The target is a PDZ domain-containing protein from an Acidobacteriota bacterium.

Target sequence: MFHNLSRTIVVAALLAGAAAVHADDPKCSASARECEQRIRQMLSGRRFLGVTIEEQRPGGLVVKAITAKSPAERYGLKEGDRLIALNGRSLTQASAKEFKQILAGARADGKLWLIIWRRGAYRRVDAQLEPYTKEQIDKIIAAHLAESHTTTAGAQ

Starting minibinder: MSKEYEQIKRFLEENAELFKAMLRLSSKAFLSVIDAIIEESLSEEDAEKFKELVKELFGNVEGFEEYLKQ

In silico complex, binder last:
Amino acid sequence: MFHNLSRTIVVAALLAGAAAVHADDPKCSASARECEQRIRQMLSGRRFLGVTIEEQRPGGLVVKAITAKSPAERYGLKEGDRLIALNGRSLTQASAKEFKQILAGARADGKLWLIIWRRGAYRRVDAQLEPYTKEQIDKIIAAHLAESHTTTAGAQ
Amino acid sequence: MSKEYEQIKRFLEENAELFKAMLRLSSKAFLSVIDAIIEESLSEEDAEKFKELVKELFGNVEGFEEYLKQ
């Protein structure tokens, strides 16, 4: 639900396309240079973990993918891990939205402790949210420019 | 006792302070995790032993009474 983000954005009326003047506007309204600059600014100072999560029914979360060279990879999360708890909050019945909210509320130092289930054992994973590296930002930008979209997977 | 029970017992004991912190923060969160362990990882026989272990380890922690009501 994105009720806080309803905005009319000035259309880039140049041949690069329109930024969101209308509901059907293309996502990429700016030159490649402008899109790159916006993505760098959006990701600057942000911290991330680097997991893709799949929701289970009737609830719960499983790691579907680990971003290469991410905090998640470095601290030992793996595909197939079922997330049980994060920083004292239960994830056993959580949605992906709830997980992202808990991450956004992580302490200013970005420290995380998780309980996961992996291959018949509960395990503790101590991790840290970390800023994007330059290489990671460059990769996100390259992927975005290849797809000709405005926003990329940095939201993970 | 099964291998699963012994592993889970050791995990709970080794991380008892983490579980105490969870219980103090939210008895509902603690219950959710404990119930998941019981339902998904333990036989009925081991579940009864596990419930006694939980009481032994956490019975003096604030919030435990609220956990029991649920």

All structures and effects here are computed rather than measured, with each outcome drawn from a comparison of predicted interfaces.

Problem: Quick sanity check on binder edits L18N and F19G: predicted gain, loss or wash against the parent, meaning the best design so far?

Solution: A large predicted loss. In the parent's first helix, L18 rests against target W113 and R124, and F19 against target I115. The variant has no reliable pose, plausibly because it sheds so much hydrophobic surface, though either edit could be responsible.

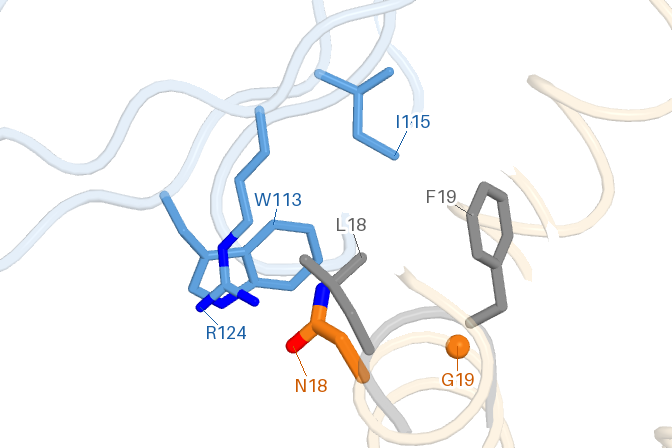
L18N and F19G laid onto the parent's pose near W113, I115 and R124, with old side chains gray, new ones orange and target residues blue. Only one of the repeated predictions is pictured each time, with dashes for its possible hydrogen bonds; only those that persist from model to model count as bonds in the text.

Problem: Is the V33H variant predicted to be the better binder?

Solution: No, it is predicted to be far worse. V33, in the second helix, touches I84 on a target strand. With histidine the model cannot place the binder confidently, suggesting that a larger, polar ring fits this hydrophobic spot poorly.

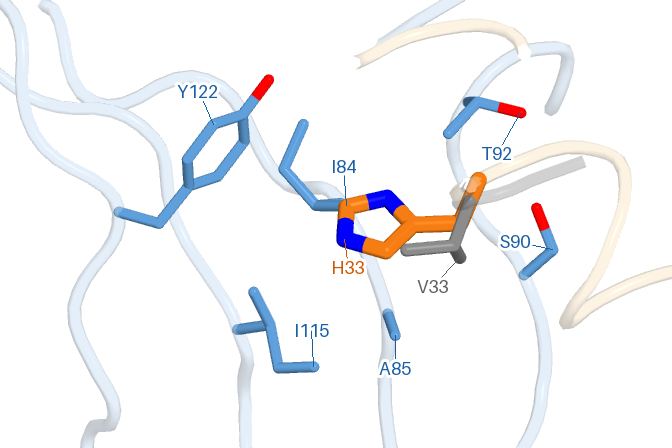
V33H laid onto the parent's pose near target I84, A85 and I115.

Problem: What is the expected impact of F11Y on binding strength?

Solution: Predicted binding falls sharply. F11 in the first helix lies against target I115, Y122, R123 and R124. Tyrosine adds only a hydroxyl, yet the pose becomes uncertain. That group may lack room or a hydrogen-bond partner.

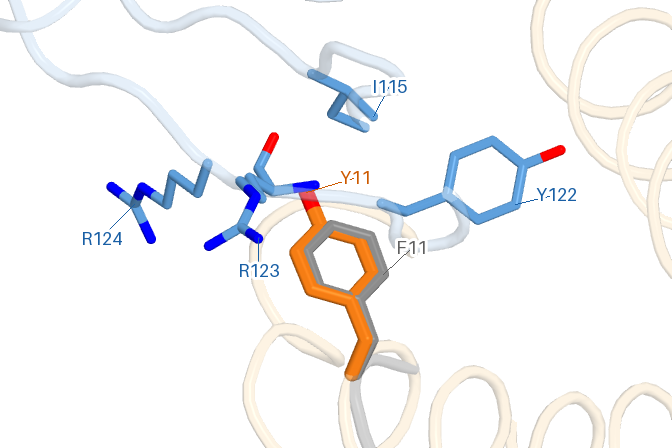
F11Y laid onto the parent's pose among target I115, Y122, R123 and R124.

Problem: Are Q7L and S32G together likely to harm binding?

Solution: Yes, the predicted harm is severe. Q7 in the first helix only grazes target G120 and A121, while S32 in the second hydrogen-bonds to target loop residues S90 and T92. No dependable pose remains. Glycine lacks serine's hydroxyl and tends to loosen helices, a possible but unisolated cause.

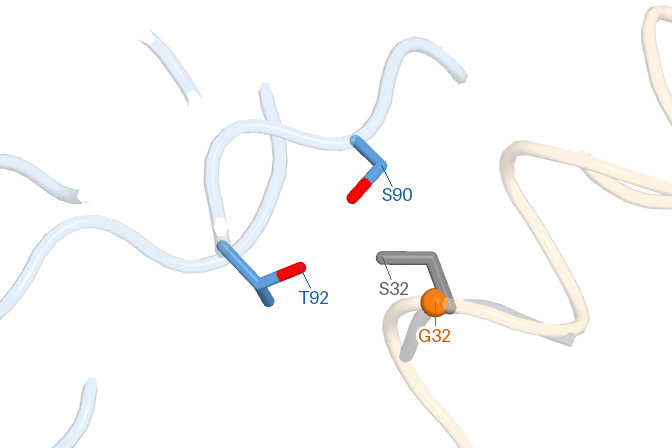
S32G beside target S90 and T92.

Problem: I'm deciding whether to order the L18S, E40N variant. Is it predicted to bind better or worse than the parent?

Solution: Better, by prediction, so it becomes the parent. S18 keeps leucine's contact with target W113 and now hydrogen-bonds to target R124. In the second helix, N40 gives up glutamate's salt bridge to target R82, and binder S41 loses contact with target W117. The new bond may help, but the edits' effects cannot be separated.

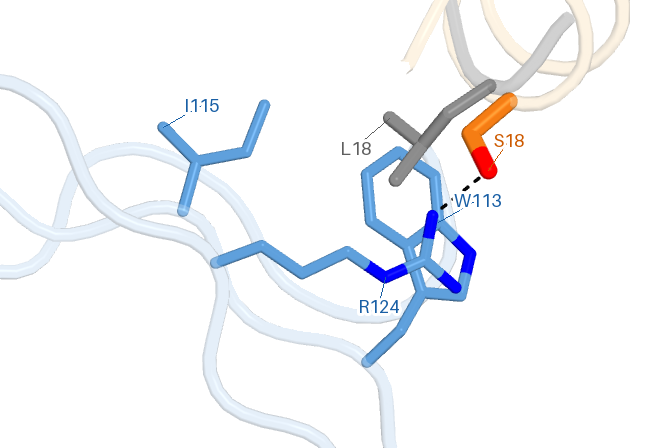
L18S near target W113, I115 and R124.

Problem: Quick check on N40W: predicted gain, loss or wash?

Solution: A predicted wash, so the parent stays. N40 has no stable target contact, whereas tryptophan reaches target I84 and T92. The added contact brings no evident benefit.

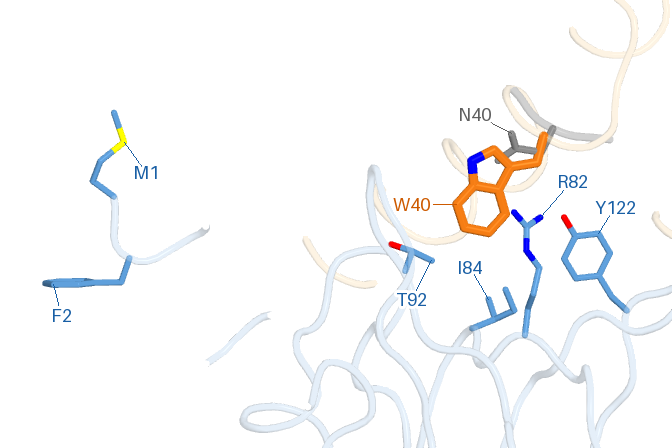
N40W near target R82, I84 and T92.

Problem: Is the L25I variant predicted to bind better?

Solution: No, it is predicted to be worse. L25 in the first helix leans on the target loop at G88 and R89, and isoleucine loses that contact. Branching closer to the backbone probably gives it the wrong shape to reach the loop.

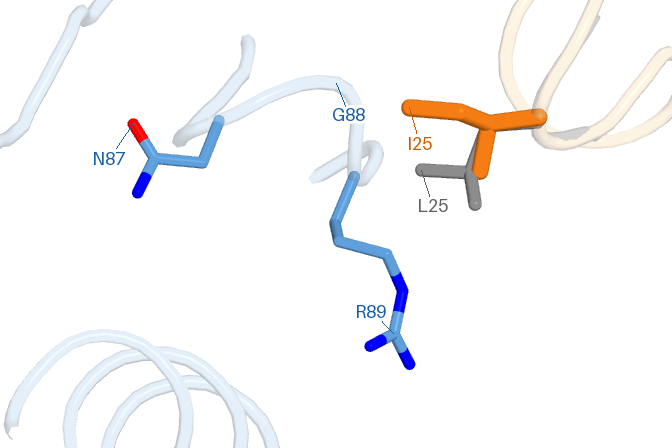
L25I beside target N87, G88 and R89.

Problem: How is S18D expected to affect binding strength?

Solution: Predicted binding drops steeply. Aspartate still touches target W113 and replaces the hydrogen bond to target R124 with a salt bridge, while binder S41 regains target W117. These contacts do not explain the drop. Shielding a charge from water beside tryptophan may cost more than the bridge repays.

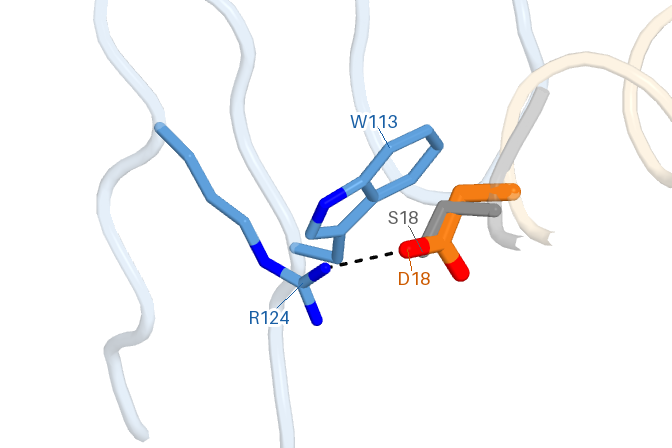
S18D with target W113 and R124.

Problem: Are Q7I and N40F together likely to harm binding?

Solution: Yes, the model predicts considerable harm. In this parent, Q7 touches target A121 and hydrogen-bonds to the backbone of target Y122. Isoleucine keeps only the first contact, and F40, like N40, makes no lasting one. The missing bond is a reasonable suspect, though neither edit is tested alone.

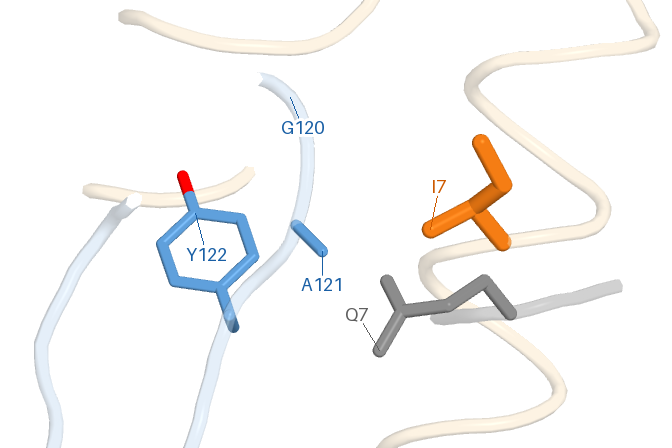
Q7I beside target G120, A121 and Y122.

Problem: If I order the S41Y variant, should I expect better or worse binding?

Solution: Much worse, according to the prediction. S41 in the second helix sits against target Y122 and hydrogen-bonds to it. Tyrosine leaves the binder without a trustworthy pose, perhaps because the site cannot take a bulky side chain.

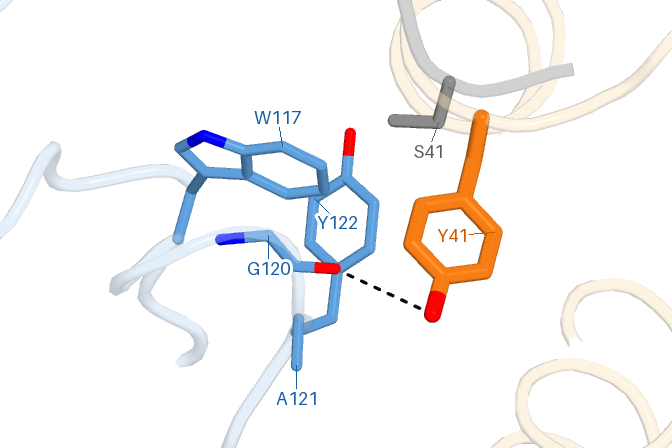
S41Y near target W117 and Y122.

Problem: Quick check on I8L with N15A: predicted gain, loss or wash?

Solution: A heavy predicted loss. In the first helix, L8 keeps isoleucine's contact with target Y122, and A15 drops asparagine's faint contact with target R124. Elsewhere, binder A29 gains target G88, but binder Q7 loses target A121 and Y122, and binder S32 loses its bond to target S90. These small edits seem to shift the wider interface.

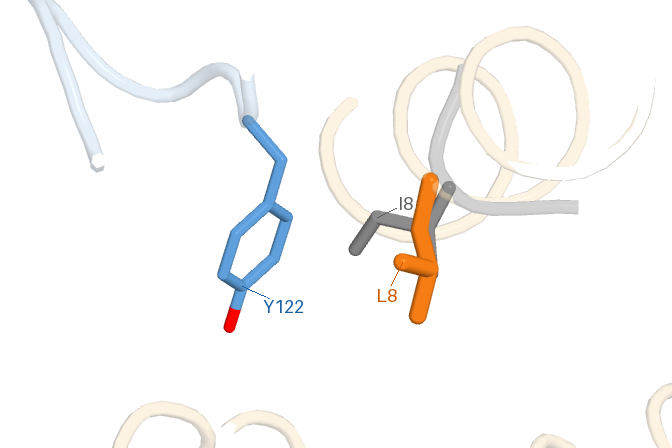
I8L against target Y122.

Problem: Is the F19Y, S41L variant predicted to be the better binder?

Solution: No, it is predicted to be much worse, with no convincing pose. F19Y adds a hydroxyl to the ring that meets target I115, and S41L removes the hydroxyl that bonds to target Y122. Crowding at 41 would fit the S41Y result, but either edit could contribute.

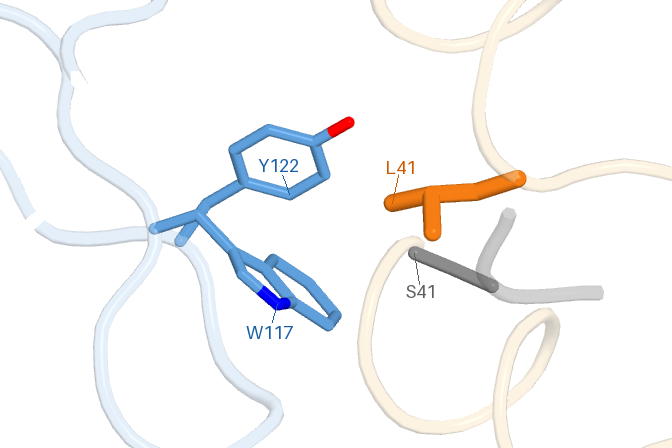
S41L near target W117 and Y122.

Problem: What is the expected impact of F11S, S32T and A36F together?

Solution: Predicted binding weakens greatly. S11 touches target A121 and Y122 and bonds to the latter's backbone, but loses phenylalanine's contacts with target I115, R123 and R124. T32 touches target S90 without either of serine's hydrogen bonds. In the second helix, F36 extends alanine's contact with target T92 to R82 and I84.

The first helix also appears to slip: Q7 trades target A121 and Y122 for R119 and G120, I8 gains target W117, and S18 leaves target W113. The new contacts apparently cannot replace the old.

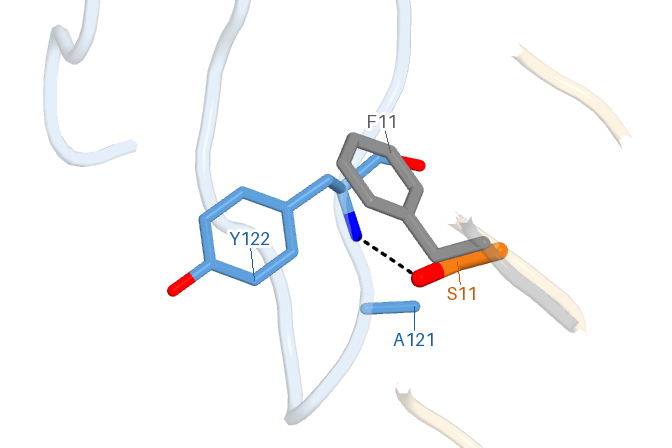
F11S near target A121 and Y122, with the parent laid onto the variant's pose.

Problem: Are Q7E and G59K together likely to harm binding?

Solution: Yes, they are predicted to be harmful. E7 loses both the target A121 contact and the bond to target Y122, plausibly because glutamate lacks glutamine's hydrogen-bond donor. Binder loop position 59 makes no consistent target contact before or after, though an indirect effect is possible.

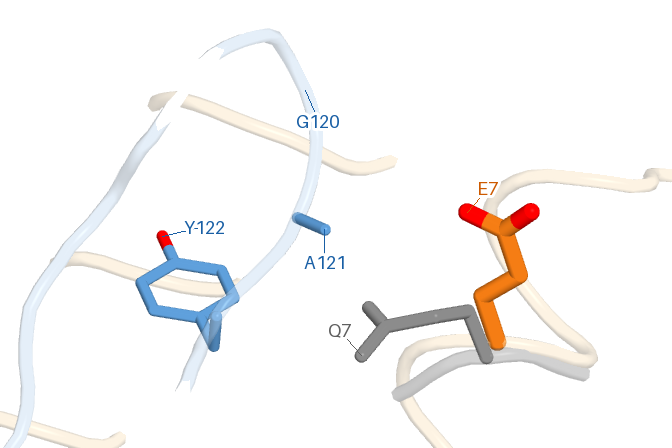
Q7E beside target G120, A121 and Y122.

Problem: I'm considering the Q7N, F19V variant. Is it expected to bind better or worse?

Solution: Far worse, by prediction, and its placement is uncertain. Both side chains shrink, so N7 might fall short of the target Y122 backbone and V19 might cover less of target I115. Their shares of the loss are unknown.

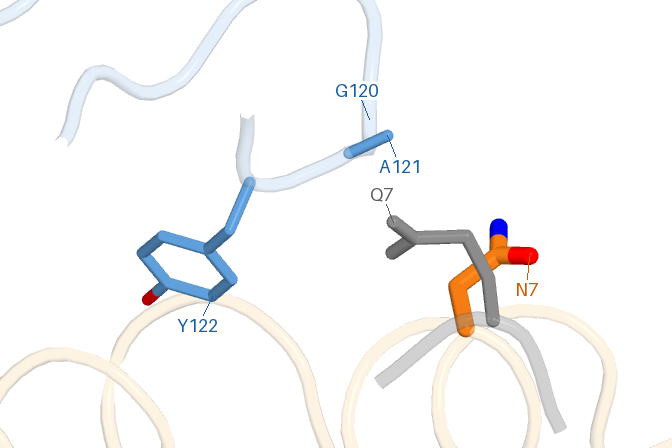
Q7N beside target G120, A121 and Y122.

Problem: Quick check on A29S: predicted gain, loss or wash?

Solution: A predicted gain, making this variant the parent. A29 in the second helix only brushes target G88 and S90. Serine settles against target R89 and S90 and hydrogen-bonds to the S90 backbone, so its hydroxyl probably helps secure this loop while adding little bulk.

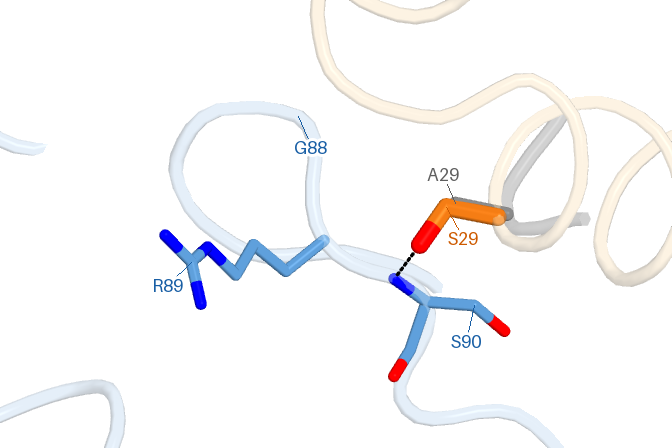
A29S beside target G88, R89 and S90.

Problem: Is the L31K, A36H, I37M variant predicted to be the better binder?

Solution: Yes, it is predicted to be better, and all three second-helix edits carry forward. Where A36 touches only target T92, H36 also reaches I84, W117 and Y122, bonding to Y122 through both side chain and backbone. M37 keeps isoleucine's contact with that tyrosine and adds a bond from its own backbone. Position 31 stays off the interface.

Binder N40 gains target W117, while binder V33 loses target S90 and binder S41 loses Y122. The new network around Y122 plausibly outweighs these losses, but no edit can be credited alone.

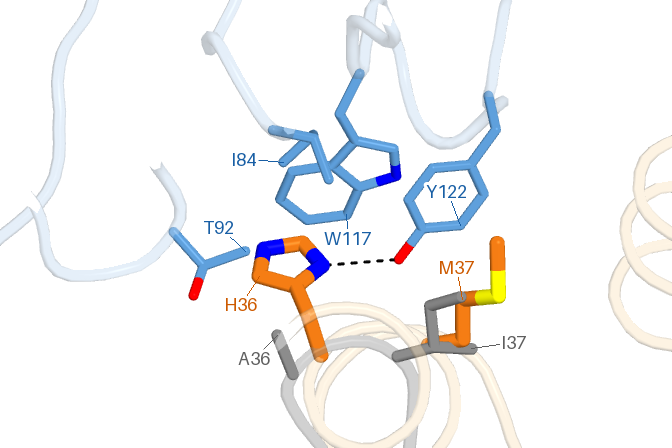
A36H and I37M among target I84, T92, W117 and Y122.

The best design overall carries L18S, A29S, L31K, A36H, I37M and E40N. It has a confidently modelled interface and is predicted to bind far better than the start.

Final sequence: MSKEYEQIKRFLEENAESFKAMLRLSSKSFKSVIDHMIENSLSEEDAEKFKELVKELFGNVEGFEEYLKQ

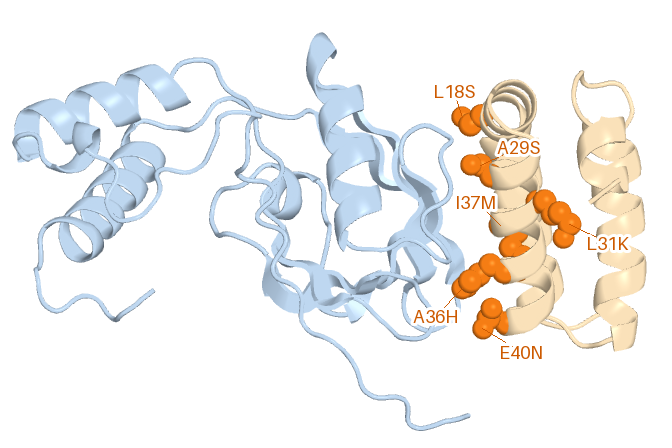
The final complex, with the target pale blue, the binder pale orange and side chains that differ from the start as orange spheres.

For this target, the predictions favor hydrophobic packing on the strands and loop, with small or neutral hydrogen-bonding groups around it. On the binder, keep F11 and F19 against target I115, V33 against target I84, and L25 against target G88 and R89. Serines at binder 29 and 32 suit the target's S90 and T92 loop, and serine at 18 suits target W113 and R124. Target Y122 is a hub for binder Q7, I8, F11, H36 and M37, although support for several of these choices comes only from combined edits.

The predictions argue against tyrosine at binder 11, aspartate at 18, isoleucine at 25, histidine at 33 and, in the parent tested, bulk at 41. Extra contacts or a new salt bridge do not by themselves make a design a better predicted binder.